Designing a minibinder against peptide deformylase

A tyrosine sits on a helix of the target, peptide deformylase from Thermotogae, at a site otherwise made largely of loops rich in glycine and acidic residues. The binder is a helical miniprotein of 83 residues. All structures and binding effects described here are computed, and however believable, none has been measured.

Target sequence: MVGMKVIHIGNPILRNVSESVEVFDDDLRAFVKELSKTMYVEDGVGLAAPQVAVSRRIFVYDPGDGLRVVINPEILSKSDEIVKMEEGCLSIPGIYADIDRPSAVRIHYQDEYGQHHEEDLTEYPARIVQHESDHLEGVLFVDYLSASKRAMLKPKLNQIIKESTR

Starting binder: MEETPEERLKRILNPAERVLELRKKKIGESPGMRRGKEWLKYTLKKFKEFLKEYEESPRNDELQKEVIKKLKEAIAELEEFLQ

Computed backbone of the complex, before any changes:
């Protein structure tokens, strides 16, 4: 079974600020289904629409207890407590790094039928939604690394960019 | 539209079966082991919560019985792996 193509760091689409979804129709739901399938095929825990070259404010994730669909998200608040957790990204294969982020968030979003939801997330779900929300702003997790750490990773990042342009 | 109880049970069944398949493949050899371990830790916590929920509200329902069985199997595998 084949999912959509996941684009990698170096593709300028990953730096776009994604656009809000205004129409909640069957085409949207079909796209969400294909995005979810792509996430599972790639063995990911989350996937944002920009990662399949679609600059819309959509991501899906499954932290281990079932698929969740997030459209037009807004993080309303973040905890003062910061936790360190290792992150990776399907668009930056083979690179993992510890990233400091708030331990909890309150998030507002719509589902694929346009219904509004608001919830407090902690632990792994909070980590994932912050990572995936960044994609909608054109932000990659490596952007949080120090200049020295990014310099250390640069040869590996350049290799990923070179291979993705083939 | 709200998720029905049957849809919720099916949604839980798929992750439990995926854990069992990952264990058959000896998860330690898969790419992204560190990221996979955080996912497995959270999954174990949620599976225990689901199991408690369904055991405290038992139904004579074959799908629920199957989900309970798979949750117990997945929990046992995850606990062994994450020791």
């Amino acid at each position: 079974m084949v999912g959509m193509k996941v684009i990698h760091i170096g593709n300028p689409i990953l730096r776009n600020v994604s656009e809000s979804v205004e129409v909640f129709d069957d085409d949207l739901r079909a796209f969400v289904k294909e995005l979810s399938k792509t996430m599972y095929v790639e063995d990911g825990v989350g996937l944002a629409a920009p990662q399949v070259a679609v600059s819309r404010r959509i991501f899906v994730y499954d932290p281990g207890d079932g698929l969740r669909v997030v459209i037009n998200p807004e993080i309303l608040s973040k905890s003062d407590e910061i936790v360190k957790m290792e992150e990776g990204c399907l668009s930056i294969p083979g690179i993992y790094a510890d990233i400091d982020r708030p331990s909890a968030v309150r998030i507002h979003y719509q589902d694929e039928y346009g219904q509004h939801h608001e919830e407090d997330l902690t632990e792994y779900p909070a980590r994932i939604v912050q990572h995936e929300s960044d994609h909608l702003e054109g932000v990659l997790f490596v952007d949080y690394l120090s200049a020295s750490k990014r310099a250390m990773l640069k040869p590996k990042l350049n290799q990923i960019i070179k291979e993705s342009t083939r | 539209m709200e998720e029905t109880p049957e849809e919720r049970l099916k949604r839980i069944l798929n992750p439990a079966e995926r854990v069992l398949e990952l264990r058959k493949k000896k998860i330690g050899e898969s790419p992204g082991m560190r990221r996979g371990k955080e996912w497995l830790k959270y999954t174990l916590k949620k599976f225990k919560e689901f199991l408690k929920e369904y055991e405290e509200s038992p139904r004579n329902d074959e799908l629920q019985k199957e989900v309970i069985k798979k949750l117990k199997e997945a929990i046992a595998e995850l606990e062994e792996f994450l020791q």

Each mutant is compared with the parent, meaning the best design so far.

The first mutant changes binder lysine-rich helix 3 at one place, glutamate 80 to lysine. The starting design has no reliable placement on the target, so the glutamate has no contacts to describe. The calculation strongly favors the edit, and the mutant becomes the parent. Lys80 makes no lasting contact with the target, so direct interactions do not explain the gain; a more positive binder may suit this acidic site.

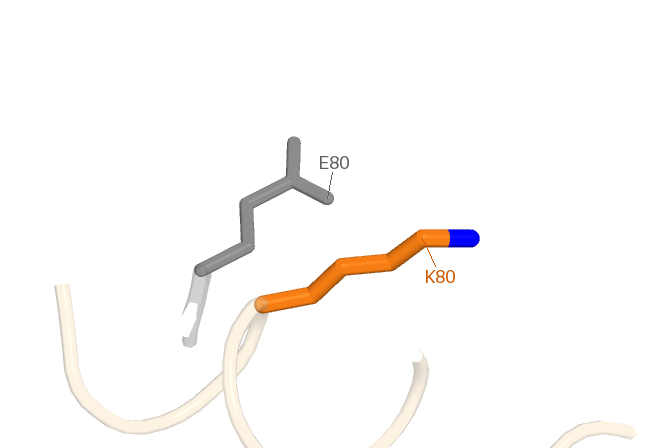
Glutamate 80 to lysine, with the old side chain gray and the new one orange; target residues, blue in other close-ups, are too distant to appear. Here and below, any dashes link polar atoms that lie close in one sampled model; the text goes by what most predictions agree on, which may be fewer bonds.

Proline 15 to threonine, in binder helix 1, comes with tryptophan 39 to tyrosine, in helix 2. The proline rests on target Asp65 and Gly66, and the tryptophan on target Val45, Gly64 and Tyr124. The pair is disfavored and dropped. Thr15 only grazes target Gly64, while Tyr39 keeps the tryptophan's partners and adds Pro63. Binder Tyr42 loses its contacts with target Asp65 and Arg68. Either the branched threonine or the smaller ring could be responsible.

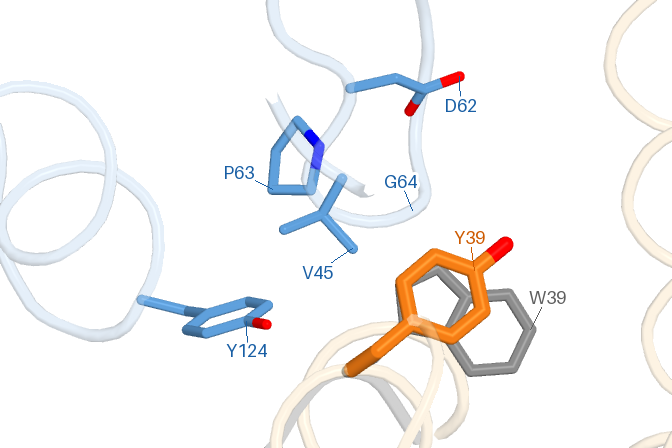
Tryptophan 39 to tyrosine, among target Val45, Pro63, Gly64 and Tyr124.

Proline 15 to alanine, on its own, replaces the same binder residue beside target Asp65 and Gly66. This edit is favored and carried forward. Ala15 still lies against Asp65. Binder Arg11 now reaches target Gly66, binder Pro31 meets target Tyr96, and binder Arg35 pairs its backbone with that of target Asp43, although binder Tyr42 loses hydrogen bonds. A small, helix-friendly residue plausibly lets helix 1 settle against the target loop.

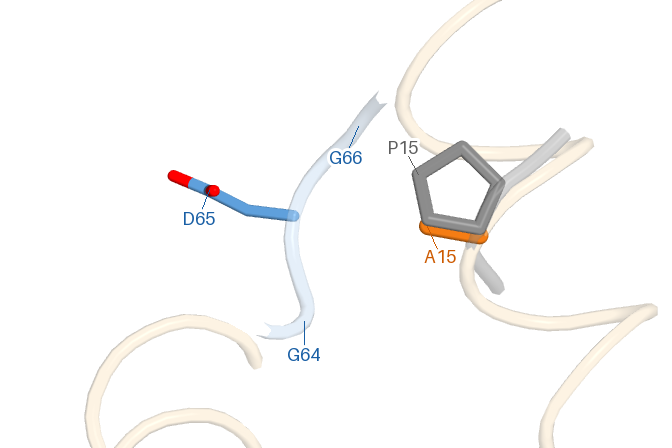
Proline 15 to alanine, beside target Gly64, Asp65 and Gly66.

Proline 31 to phenylalanine alters a binder loop residue that touches target Glu86 and Tyr96. The calculation is indifferent, and the parent stays. Phe31 finds no stable partner, and neighboring Gly32 and Met33 lose hydrogen bonds to target Tyr124 and Val45. A new salt bridge from binder Arg18 to target Asp62 may compensate.

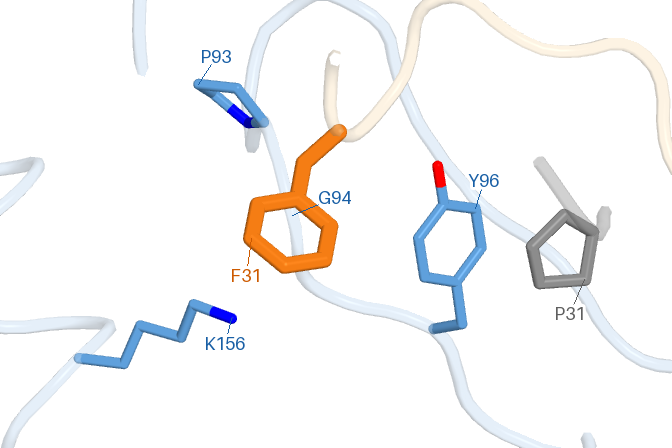
Proline 31 to phenylalanine, with the old binder overlaid on the new pose near target Pro93, Gly94 and Tyr96.

Arginine 11 to proline is combined with tyrosine 42 to valine. Binder Arg11 hydrogen-bonds to the backbone of target Asp65 and leans on Gly66, while binder Tyr42 covers target Pro63, Tyr124 and Pro125. The calculation disfavors this mutant, and neither edit is kept. Pro11 has no lasting hold on the target, and Val42 trades Pro125 for Gly64 and Asp65. Proline cannot donate the arginine's hydrogen bond, and valine offers less surface than a ring, so both edits may contribute.

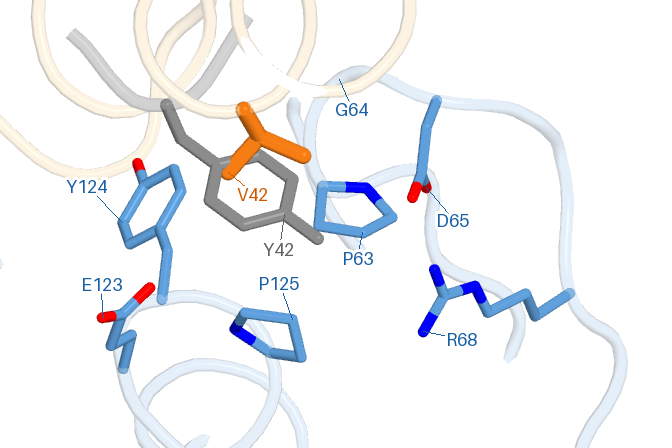
Tyrosine 42 to valine, facing target Pro63, Gly64, Asp65, Tyr124 and Pro125.

Alanine 15 to valine and arginine 18 to lysine both fall in binder helix 1, where the alanine touches target Asp65 and the arginine lies along target Tyr40. Together they are strongly disfavored, leaving the parent in place. The binder can no longer be placed with confidence, so there are no new contacts to read. Crowding by the branched valine is one possibility, but its effect cannot be separated from the lysine's.

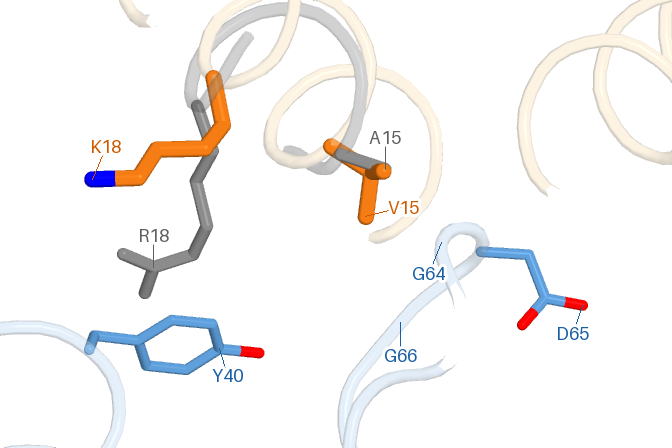
Alanine 15 to valine and arginine 18 to lysine, with target Tyr40, Gly64, Asp65 and Gly66.

Proline 31 to phenylalanine returns alongside glutamate 38 to glycine. In the parent, the proline meets target Glu86 and Tyr96, and the helix 2 glutamate meets target Met85 and Tyr124. The mutant is neither favored nor disfavored and is set aside. Phe31 just brushes target Glu42 and Leu90, and Gly38 hardly reaches Tyr124. New salt bridges, from binder Arg18 and Lys25 to target Asp62 and Asp43 respectively, may offset the lost packing.

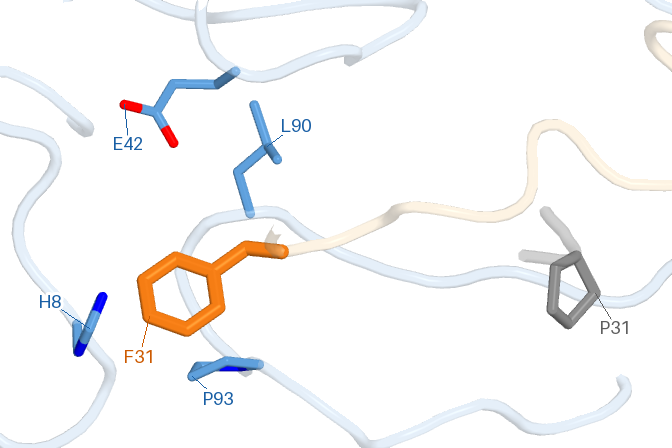
Proline 31 to phenylalanine near target Glu42 and Leu90, with the old binder superimposed on the new pose.

Arginine 34 to lysine changes a binder loop residue that rests on target Leu90. The calculation shows no real preference, so the arginine remains. Lys34 lies against target Glu86 and Tyr96 and forms a salt bridge with the glutamate, while binder Pro31 leaves Tyr96 and the loop loses backbone hydrogen bonds. With its charge preserved, the loop seems to exchange one set of contacts for a comparable one.

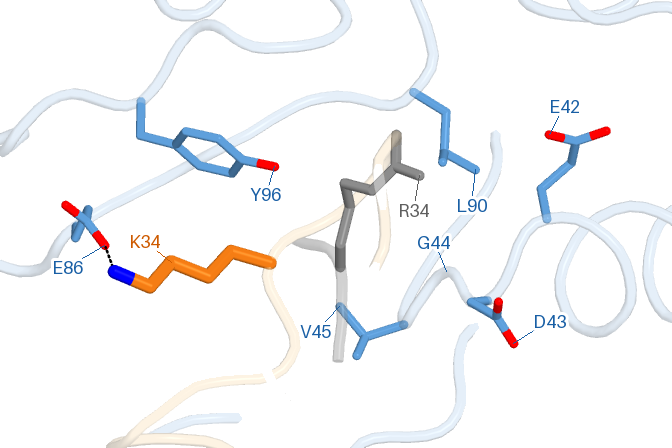
Arginine 34 to lysine, with target Asp43, Glu86, Leu90 and Tyr96.

Arginine 18 to tryptophan is paired with lysine 26 to asparagine. Binder Arg18 touches target Tyr40, and Lys26, in the binder loop, has no regular partner. The result is about level with the parent, which is retained. Trp18 also rests on Tyr40, Asn26 stays free, and some loop contacts lapse. The target tyrosine may accept a broad ring about as readily as an arginine.

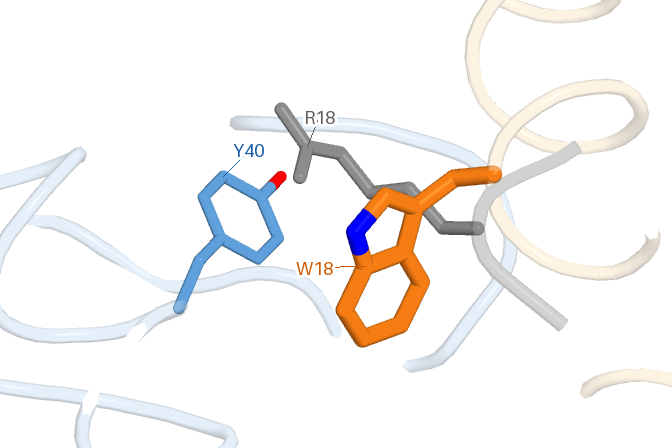
Arginine 18 to tryptophan, next to target Tyr40.

Tyrosine 42 to lysine replaces the binder ring that spans target Pro63, Tyr124 and Pro125. The calculation heavily disfavors the edit, and it is discarded. No dependable pose emerges. Prolines and tyrosines make good partners for an aromatic face, and a flexible, charged chain probably cannot cover this patch in the same way.

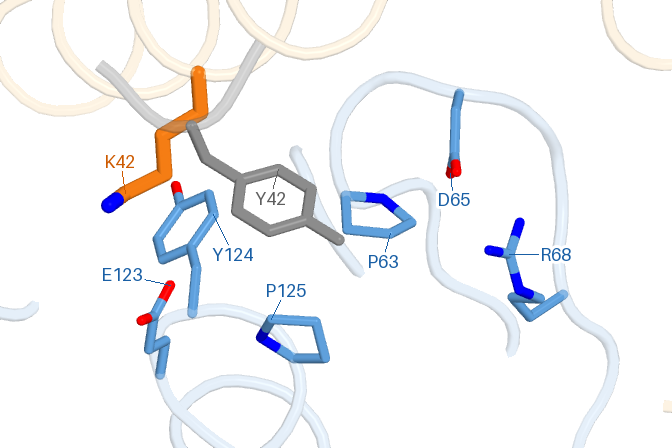
Tyrosine 42 to lysine, by target Pro63, Glu123, Tyr124 and Pro125.

Alanine 15 to tyrosine enlarges the binder residue that sits against target Asp65. It is disfavored by a wide margin, so the alanine stays. Tyr15 touches target Gly64 and Asp65, but binder Arg11 loses its hold on Asp65 and Gly66, and binder Arg18 leaves target Tyr40. The bulky ring likely props helix 1 away from the target. A need for a small residue here would also fit the proline, threonine and valine results.

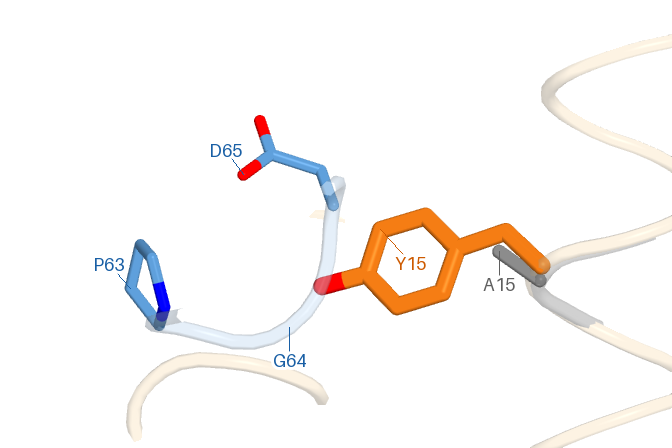
Alanine 15 to tyrosine beside target Pro63, Gly64 and Asp65, with the old binder overlaid on the new pose.

Serine 30 to glycine, in the binder loop, comes with phenylalanine 81 to arginine, in helix 3. Neither old residue is in regular contact with the target. The calculation favors the pair, and both edits pass into the parent. Gly30 lightly touches target Tyr96, and Arg81 has no steady partner. Binder Lys25 gains a salt bridge with target Asp43, and binder Trp39 reaches target Pro63. Loop flexibility or added positive charge could explain the gain, but neither edit is tested alone.

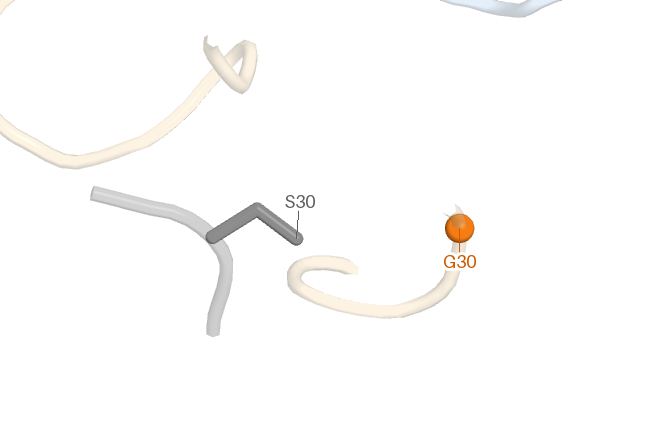
Serine 30 to glycine, with the old binder superimposed on the new pose and no target residue near enough to draw.

Arginine 35 to glycine removes a binder loop side chain that forms a salt bridge with target Asp43. The mutant is favored and becomes the parent. Gly35 has no lasting contact, but the loop rearranges. Binder Gly32 takes over from Met33 in bonding to the backbone of target Val45, Met33 moves onto Asp43, and binder Pro31 adds target Glu87. Binder Arg34 is now salt-bridged to Asp43. Glycine's backbone freedom may let the loop fit better while its neighbor satisfies the charge.

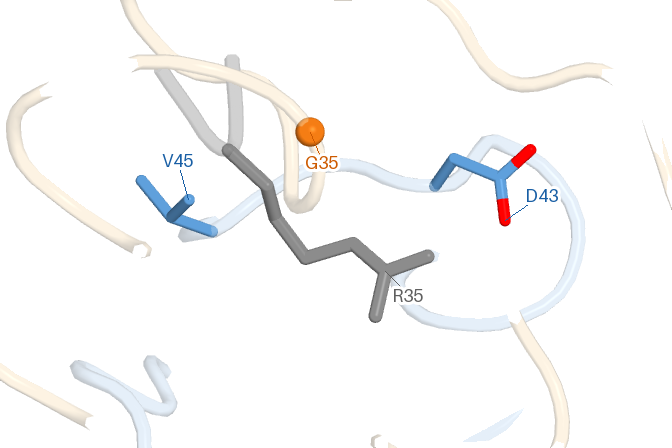
Arginine 35 to glycine, near target Asp43 and Val45.

Tyrosine 42 to valine is now made alone, in a parent whose ring contacts target Pro63, Glu123, Tyr124 and Pro125. It is strongly disfavored and not kept. Val42 retains only Tyr124, the binder shifts, and binder Pro31 comes away from target Glu86, Glu87 and Tyr96. Taken with the lysine mutant, this suggests that the ring helps position the whole binder.

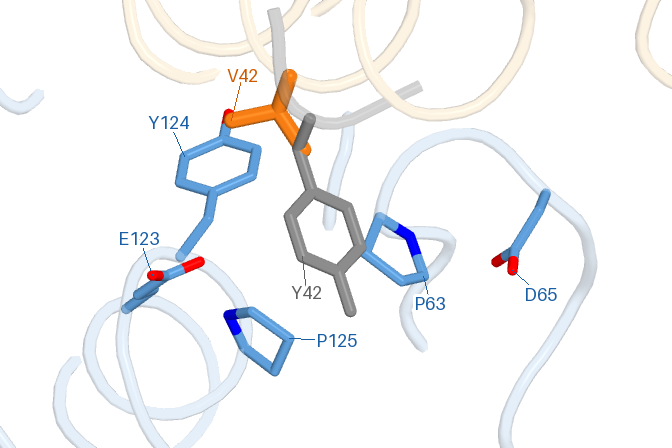
Tyrosine 42 to valine, with target Pro63, Asp65, Glu123, Tyr124 and Pro125.

Arginine 34 to serine shortens a binder residue that now lies on target Tyr40 and holds target Asp43 through a salt bridge and a backbone hydrogen bond. The calculation disfavors it, and the parent stands. Ser34 hydrogen-bonds to target Glu86 instead, and binder Pro31 loses its packing. Lysine is tolerated here in an earlier parent, so length and positive charge probably matter, perhaps more so with Arg35 gone.

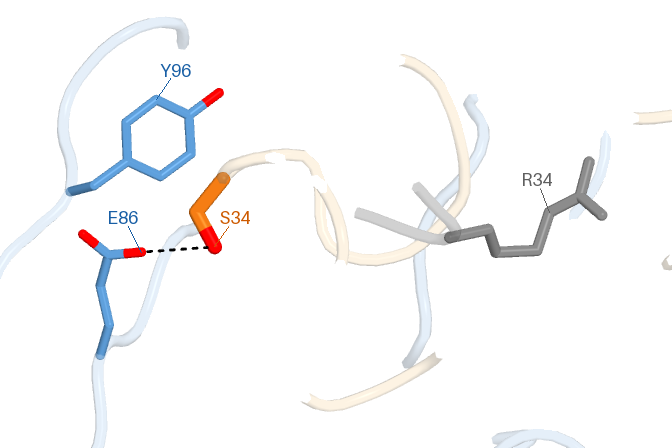
Arginine 34 to serine near target Glu86 and Tyr96, with the old binder overlaid on the new pose.

Alanine 76 to lysine changes a position in binder helix 3 with no regular target contact. The outcome is essentially unchanged, and the edit is left out. Lys76 finds no partner either, which suggests that extra positive charge does not help at every position.

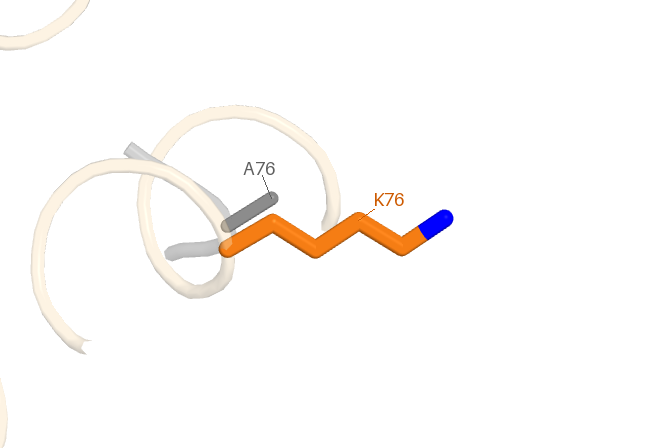
Alanine 76 to lysine, with no target residue close enough to show.

The best design overall carries glutamate 80 to lysine, proline 15 to alanine, serine 30 to glycine, phenylalanine 81 to arginine and arginine 35 to glycine. The calculation strongly favors it over the start and predicts its interface with confidence.

Final binder: MEETPEERLKRILNAAERVLELRKKKIGEGPGMRGGKEWLKYTLKKFKEFLKEYEESPRNDELQKEVIKKLKEAIAELEKRLQ

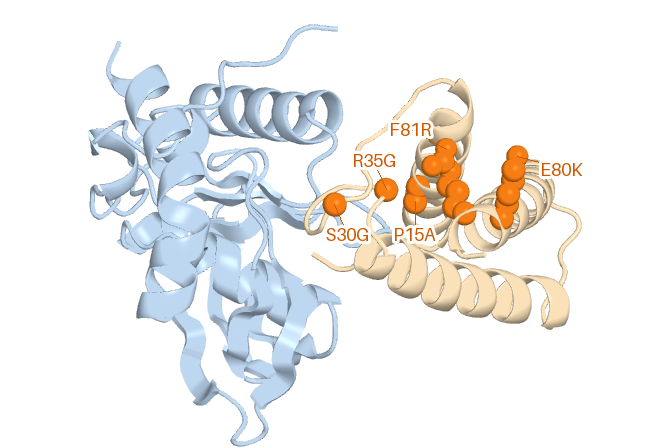
The final complex, with the target pale blue, the binder pale orange and the side chains that differ from the start as orange spheres.

Against this target, the predictions favor aromatic residues on binder helix 2. Tyr42 covers target Pro63, Glu123, Tyr124 and Pro125, and neither valine nor lysine substitutes for it. Binder Trp39 spans target Val45, Pro63, Gly64 and Tyr124, though its importance is never tested alone. On helix 1, they favor a small alanine at position 15, which leaves Arg11 able to reach the backbone of target Asp65. Bulk at 15 is best avoided, and branching is suspect. Position 18 appears to accept arginine or tryptophan against target Tyr40.

In the binder loop, the predictions favor glycine at 35 and a long, positive side chain at 34, where arginine joins Lys25 in pairing with target Asp43 and serine falls short. Binder positions 31 and 38 seem more forgiving. Away from the interface, lysine is much preferred to glutamate at 80, although lysine at 76 brings no predicted gain.